Q: The target is a DUF493 domain-containing protein from Bacteroidota: MFMQSPQSPFGNNEKLKFPLSYDLKIIVISGNNHDDNKAMCEQIFVKLNVRFSNWRQKESKKGKYTSYTVHVRIIDEMMMKQLYAELNSIPGIKMAI

The starting antibody Fv, with chains H: and L: each numbered sequentially, is: VH: QVQLVQSGGGVVQPGRSLKLSCLASGYNIKYNIINWVKQRPGRGLEWIGRIITGDADAHYNQDFKDRFTISRDKSKNTLYLQMNSLRPEDTAVYYCARYASSTASDWGQGTLVTVSS VL: DIQMTQSPSTLSASVGDRVTITCKASENIGYELSWYQQKPGKAPKLLIYGDYNLHTGVPSRFSGSGSGTDFTLTISSLQPDDFATYYCGQLFTEPRTFGQGTKVEVK

Here is the predicted structure of the unmutated complex.
């Protein structure tokens, strides 16, 4: 699986200032337990020392995808690049924005 | 129902080793963060460390890192705490605990380790 | 390391009382605090995570509040099942650290 964010959380035209906090959206193919999906992401957050809170989820109208939203704090560009690279490596994740 | 079932405790002499087990049931430990926590009699909770079970990445409280090792066996869905060079102050109940996501936090029932002559 | 300081250490109360337990972090931890209940011979049980979110199955008489460094667990009307020791724990950074505990006992 590969995934590339189609857009940054703040737009591609601006240099991001760190540390920054925002709501990370993670789109997953439905079918797995919500706790398992969150645990897969949390392994990455903990490994990279990414602070996270306030998980939420919403299923698509047809039930094919589940959208998770989690608040994260990113301290620098290296952490951000590593975070998105690691999330892209998870089977079943379609997109991290 | 998610459960962590612990085993492997007992009475040992100072200087010896013990390996504690924590069997996970009701979920796949491949995607989990499992903590080990020590509680001495009449005392509070002390974090030993945790393992990220996906790649076996472990991080330890400095007080334990030279004597204790956390590991896992994905095929047996089991976590381990290897305790070496045991001392009387290691006498405690040891818990494994799943690091909480927003919807779950699970603790094993605890394993008593007694280190005495 | 972040020190977590609970008060009081022991609290005597009667069924029906409003009980308040405080927890102070040595540095700003945002909302990254959980509360646990522990009865003798049992493992700790998660009550509240992220400061104010009730864990599944926890009665609504339990609530958490605060942010930054000062946090409070409140039991609005103490029940017989609530006599136990309570711990706060921070999830902000490693090593994870816990308060020393607050024992709520029968008056």
């Amino acid at each position: 699986m590969f995934m590339q964010s189609p857009q940054s959380p703040f737009g591609n035209n601006e240099k991001l200032k760190f540390p920054l906090s925002y709501d990370l959206k993670i789109i997953v193919i439905s079918g797995n337990n919500h706790d398992d999906n969150k645990a897969m992401c949390e392994q990455i957050f903990v490994k990279l020392n990414v602070r996270f809170s306030n998980w939420r989820q919403k299923e698509s109208k047809k039930g094919k995808y589940t959208s998770y939203t989690v608040h994260v704090r990113i301290i620098d560009e290296m952490m951000m690049k590593q975070l998105y690279a690691e999330l892209n490596s998870i089977p079943g994740i379609k997109m991290a924005i | 129902q998610v459960q962590l079932v612990q085993s492997g405790g007992g009475v040992v002499q100072p200087g010896r080793s013990l390996k504690l087990s924590c069997l996970a049931s009701g979920y796949n430990i491949k995607y989990n963060i499992i903590n080990w926590v020590k509680q001495r009699p009449g005392r509070g909770l002390e974090w030993i460390g945790r393992i990220i079970t996906g790649d076996a990445d472990a991080h330890y409280n400095q007080d334990f890192k030279d004597r204790f090792t956390i590991s896992r066996d994905k095929s047996k869905n089991t976590l381990y705490l290897q305790m070496n060079s045991l001392r009387p102050e290691d006498t405690a109940v040891y818990y494994c605990a799943r690091y909480a996501s927003s919807t779950a936090s699970d603790w094993g029932q605890g394993t008593l380790v007694t280190v005495s002559s | 390391d972040i020190q977590m300081t609970q008060s009081p250490s022991t609290l005597s109360a009667s069924v029906g009382d409003r009980v308040t337990i405080t927890c102070k972090a040595s540095e700003n931890i945002g909302y990254e605090l959980s509360w646990y209940q522990q009865k003798p011979g049992k493992a700790p049980k998660l009550l509240i995570y992220g400061d104010y979110n009730l864990h599944t199955g926890v009665p609504s008489r339990f609530s958490g509040s605060g942010s930054g460094t000062d946090f409070t667990l409140t039991i609005s009307s103490l029940q017989p099942d609530d006599f136990a020791t309570y711990y706060c724990g921070q999830l902000f950074t490693e090593p994870r650290t816990f308060g020393q505990g607050t024992k709520v006992e029968v008056k």

A: Every structure and outcome here is a computed prediction, untested by experiment.

Q: Trial 1 combines H:I33N, H:I52N and H:T53Q. H:I33 rests against the target's Q43 and V46, H:I52 against Q43 and K47, and H:T53 grazes Q43. With these swaps, is binding predicted to drop?

A: Yes, it is predicted to drop, and no reliable pose emerges. Polar asparagines may cover this helix less well than isoleucines do, though no swap is tested separately.

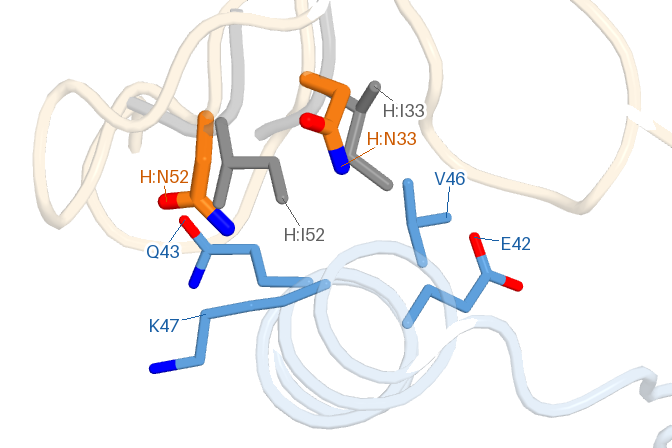
H:I33N and H:I52N are overlaid on the earlier pose near target E42, Q43, V46 and K47, with old side chains gray, new ones orange and target residues blue. Each close-up shows one of several predicted models, with close polar atoms joined by dashes; the discussion ignores those that don't recur across predictions.

Q: Trial 2 pairs H:R50I with L:F92D. H:R50 brushes target V46, while L:F92 lies against target R51 and hydrogen-bonds to it through its backbone. Would this variant's predicted binding be weaker or stronger than that of the incumbent, still the starting design?

A: Weaker, most likely. An aspartate near R51 might seem attractive, but the modelled placement is too uncertain to show any pairing or explain the loss.

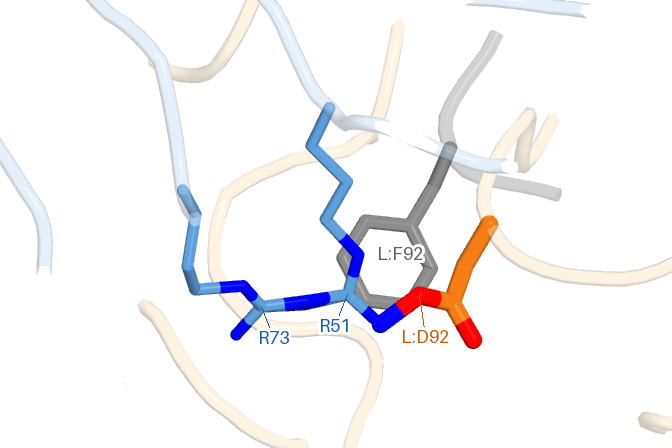
L:F92D is shown with target R51 and R73.

Q: Trial 3 makes H:R50S and H:D55S in CDR-H2, where H:R50 skims target V46 and H:D55 forms a salt bridge with target K47. Is it better, worse or the same?

A: Worse, by prediction, with no dependable pose. Serine lacks the charge to pair with K47, which plausibly contributes.

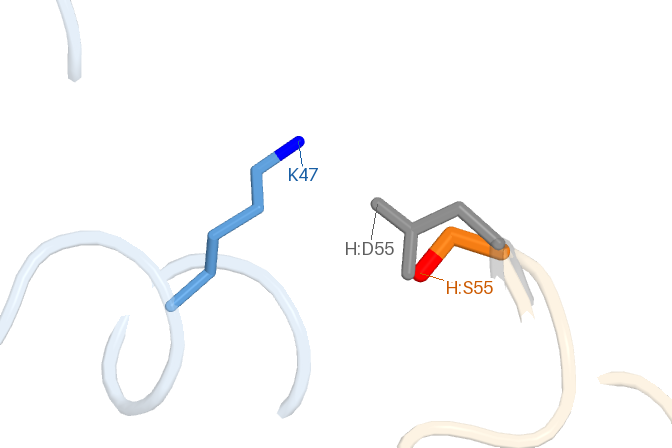
H:D55S is overlaid on the earlier pose beside target K47.

Q: Trial 4 is H:Y27D, replacing a CDR-H1 tyrosine that just reaches target D36. What is predicted: better binder, worse binder or equivalent?

A: Equivalent, as modelled, so the incumbent stays. The aspartate makes no lasting target contact, suggesting a peripheral position.

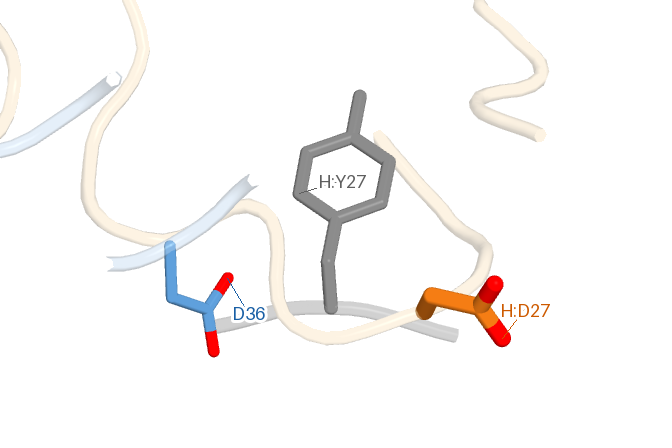
H:Y27D is shown with target D36.

Q: Trial 5 combines H:D55M, H:Y99H and L:F92R. On the target, H:D55 pairs with K47, H:Y99 grazes V46 and L:F92 holds R51. True or false: these swaps are expected to weaken binding.

A: True, predicted binding weakens, and the new contacts are unclear. Methionine cannot keep the salt bridge, and arginine could repel R51, but the blame cannot be divided.

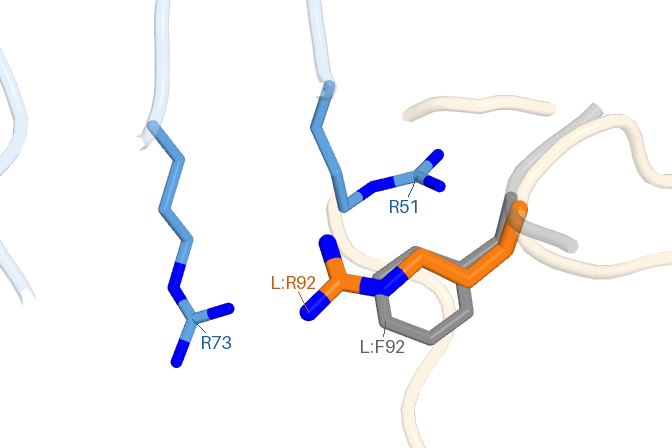
L:F92R is overlaid on the earlier pose near target R51 and R73.

Q: Trial 6 is H:Y31A, removing a CDR-H1 ring that sits against target A39 and M40. Is this variant modelled as a weaker or stronger partner?

A: Weaker, the predictions suggest, with no settled pose. In this design the ring probably supplies useful nonpolar contact that a methyl group cannot match.

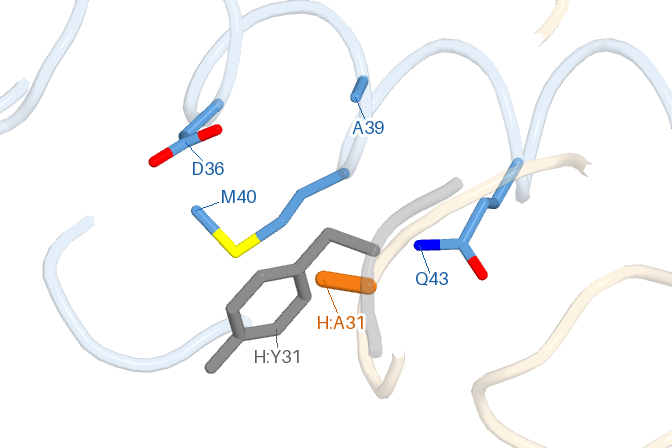
H:Y31A is shown with target D36, A39, M40 and Q43.

Q: Trial 7 brings H:N32Y, H:T53Q and L:E32W. H:N32 lightly touches target A39 and Q43, H:T53 brushes Q43, and L:E32 forms a salt bridge with target R51. Assuming all three go in, is binding predicted to fall?

A: Yes, it is predicted to fall. Losing the charge pair with R51 is one possible cause, but without a trustworthy pose none of the three can be singled out.

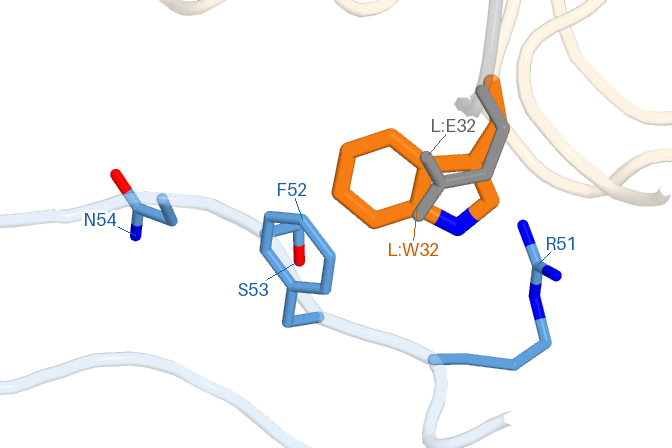
L:E32W is overlaid on the earlier pose near target R51, F52, S53 and N54.

Q: Trial 8 is L:F92Q in CDR-L3, where the phenylalanine leans on target R51 and its backbone bonds to it. Would its computed binding be weaker or stronger than the incumbent's?

A: Far stronger, by prediction, and it becomes the incumbent. Glutamine still lies against R51, and the old hydrogen bond gives way to one with the backbone of target F52. A long, neutral amide seems to suit this loop, since it can donate a hydrogen bond that a phenyl ring cannot.

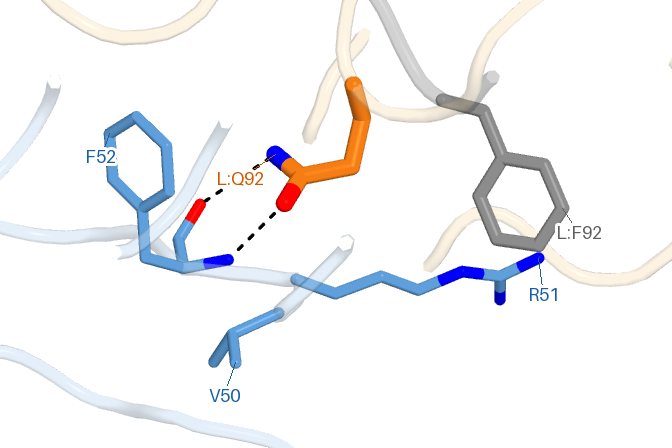
L:F92Q is shown with target V50, R51 and F52.

Q: Trial 9 adds H:Y31A and H:A100K. H:Y31 covers target A39 and M40, while H:A100 in CDR-H3 barely reaches target E42. Is this better, worse or the same?

A: Better, as computed, and both swaps carry forward. H:K100 forms a salt bridge with target D35, and H:S101 gains a hydrogen bond to E42. H:A31 only skims A39, M40 and Q43. Since H:Y31A alone hurts the starting design, lysine meeting the helix's acidic end is the likelier benefit, although the background has also changed.

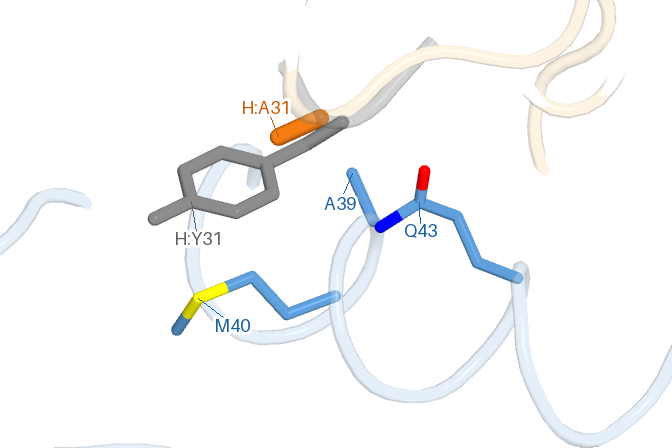
H:Y31A is shown with target A39, M40 and Q43.

Q: Trial 10 pairs H:I52K with L:E32D. H:I52 rests on target Q43 and K47, and L:E32 now lies against target S53. Evaluate the pair: better, worse or equivalent?

A: A far worse binder in the predictions, with no credible pose. Lysine would put like charges together at K47, and the shorter aspartate may lose S53; either could matter.

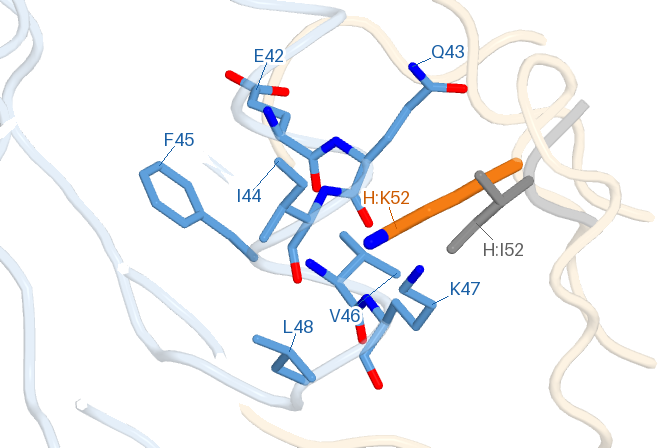
H:I52K is overlaid on the earlier pose beside target residues E42 through L48.

Q: Trial 11 makes H:I52T and H:D55Y. Both old residues meet target K47, the aspartate through a salt bridge, and the isoleucine also covers Q43. True or false: modelled binding weakens.

A: True, it is predicted to weaken greatly, leaving the pose uncertain. The likely cost is losing nonpolar surface and a complementary charge around K47 together.

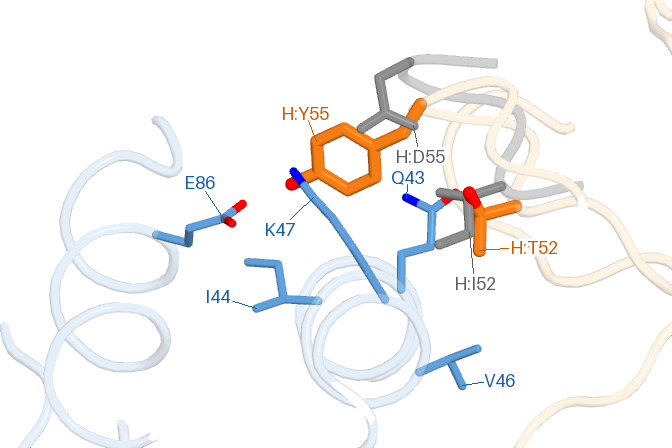
H:I52T and H:D55Y are shown with target Q43, I44, V46, K47 and E86.

Q: Trial 12 combines H:G54F, L:Y31E and L:E32I. The H:G54 backbone bonds to target Q43, L:Y31 has no stable contact, and L:E32 touches target S53. Is this expected to be a weaker or stronger partner?

A: Much weaker, it appears from the modelling. No reliable structure emerges, so contacts cannot explain it. This is another loss involving L:E32, though always alongside other swaps.

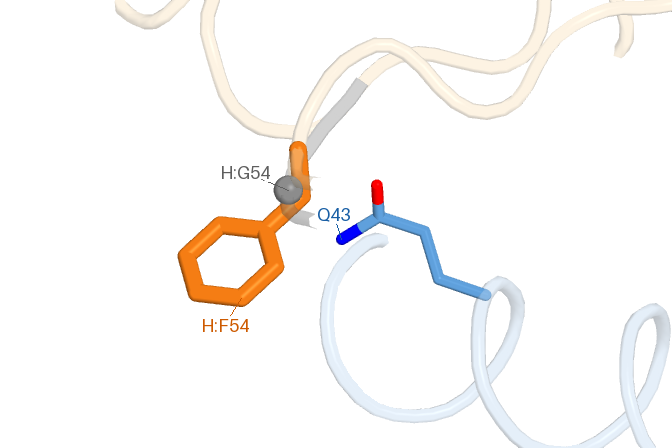
H:G54F is shown with target Q43.

Q: Trial 13 makes H:S101N and H:S102G in CDR-H3. H:S101 bonds to target E42 through both backbone and side chain, and H:S102 grazes target F52. With both introduced, is binding predicted to drop?

A: No, it is predicted to rise, and both join the incumbent. H:N101 keeps only the backbone bond, while H:G102 brushes E42 and F52. Elsewhere, L:Q92 settles against F52, and target R51 gains a bond to the L:I29 backbone but loses a salt bridge with L:E27. Glycine's flexibility may let the loops reseat, but the local contacts do not explain the gain.

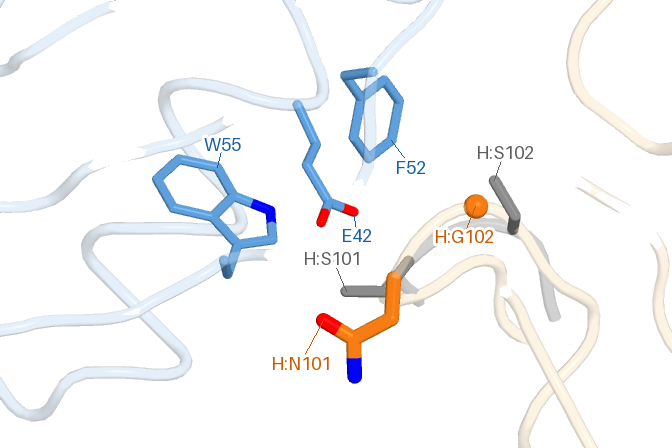
H:S101N and H:S102G are shown with target E42, F52 and W55.

Q: Trial 14 is H:A31I, at an alanine that skims target A39, M40 and Q43. Would its expected binding be weaker or stronger?

A: Probably neither; predicted binding is roughly equal, and alanine stays. Isoleucine finds no steady contact, and the H:G54 backbone bond to Q43 is lost. The extra bulk apparently goes unused.

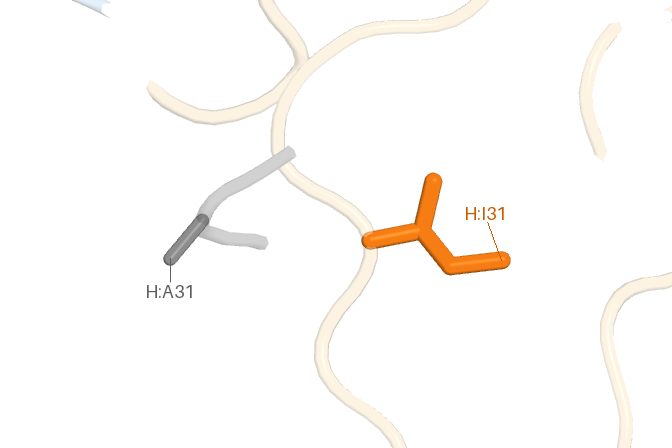
H:A31I is shown with the old binder overlaid on the new pose and no target residue near enough to draw.

Q: Trial 15 is L:G30D, at a CDR-L1 glycine just touching target R51. Is it better, worse or the same as the incumbent?

A: About the same, by prediction, so it is not kept. The aspartate makes no lasting contact, and the L:I29 backbone bond to R51 disappears. A nearby opposite charge seems insufficient to create a salt bridge.

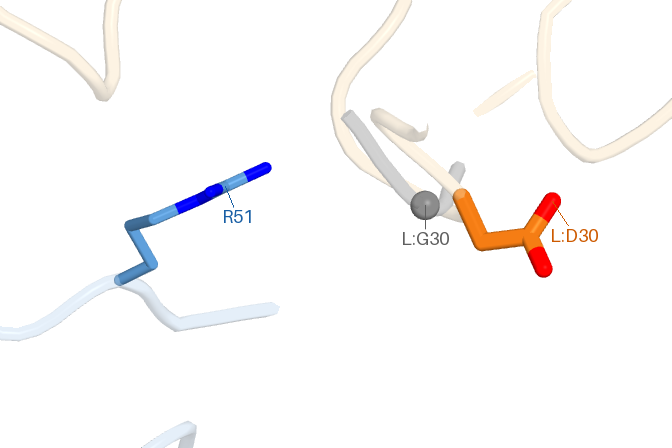
L:G30D is shown with target R51.

Q: Trial 16 combines H:N32Y, H:A104L and L:T93L. H:N32 brushes target Q43, H:A104 has no steady contact, and L:T93 grazes target R51. What is the verdict: better, worse or equivalent?

A: A better binder, as modelled, and all three carry forward. H:Y32 lies against target D36 and A39, hydrogen-bonding to the D36 side chain and the backbones of D35 and D36. L:L93 presses against R51, while H:L104 still finds no partner. The H:K30 and H:A31 backbones gain bonds to Q43. Packing is lost between H:I33 and target E42, H:I52 and V46, and L:Q92 and R51.

Tyrosine's ring and hydroxyl plausibly suit this partly polar patch, and leucine suits arginine's hydrocarbon stem. Neither is isolated, however, and H:N32Y also appears in the losing trial 7, so context matters.

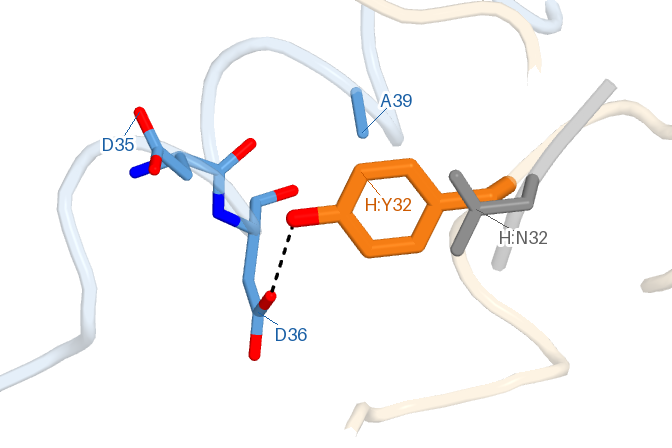
H:N32Y is shown with target D35, D36 and A39.

Q: Trial 17 pairs H:I33T with H:G54F. H:I33 sits against target Q43 and V46, and the H:G54 backbone bonds to Q43. True or false: this is predicted to make a weaker binder.

A: False; predicted binding barely shifts, and the incumbent stays. H:T33 only grazes Q43 and V46, while H:F54 keeps the backbone bond and reaches target M40. H:N28 and H:A31 gain contact with D36, and H:A31 forms a backbone-to-backbone bond with M40. Gains may offset losses, and phenylalanine evidently can fit here despite trial 12.

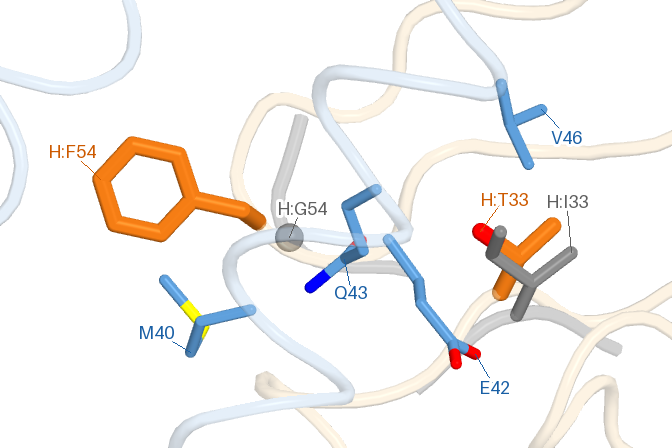
H:I33T and H:G54F are shown with target M40, E42, Q43 and V46.

Q: Which design is best overall?

A: The incumbent from trial 16, predicted to bind far better than the start and with a confidently modelled interface. It carries H:Y31A, H:N32Y, H:A100K, H:S101N, H:S102G, H:A104L, L:F92Q and L:T93L: VH: QVQLVQSGGGVVQPGRSLKLSCLASGYNIKAYIINWVKQRPGRGLEWIGRIITGDADAHYNQDFKDRFTISRDKSKNTLYLQMNSLRPEDTAVYYCARYKNGTLSDWGQGTLVTVSS VL: DIQMTQSPSTLSASVGDRVTITCKASENIGYELSWYQQKPGKAPKLLIYGDYNLHTGVPSRFSGSGSGTDFTLTISSLQPDDFATYYCGQLQLEPRTFGQGTKVEVK

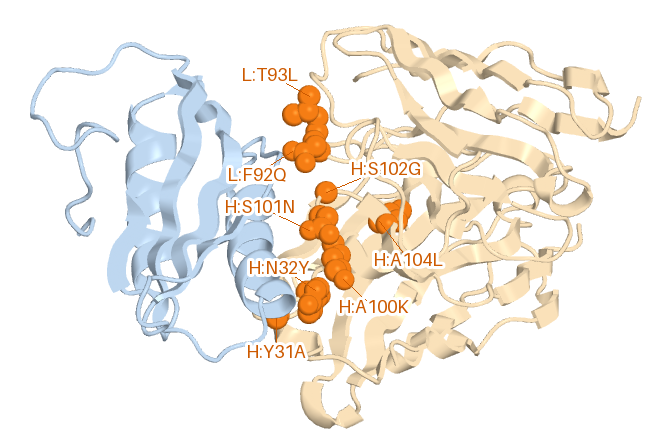
The final complex shows the target in pale blue and the binder in pale orange, with side chains that differ from the start as orange spheres.

Q: What does this target want from a binder?

A: Along the target's helix, the predictions favor complementary charges at both ends: H:K100 for D35 and H:D55 for K47. Between them, they favor a hydrogen-bonding aromatic, H:Y32, at D36 and A39, and nonpolar cover from H:I33, H:I52 and H:Y99 around Q43, V46 and K47. The binder's backbone supplies hydrogen bonds to E42 and Q43.

On the target's loop, they favor a neutral amide, L:Q92, reaching the F52 backbone, the one large gain traced to a single swap. L:L93 covers R51, and L:E32 meets S53.

They disfavor combinations that make H:I52 polar or charged, remove the H:D55 charge, replace L:E32 or put a charge at position L:92, though none of those changes is tested alone. Adding acid or bulk at the rim without making a contact brings no predicted gain.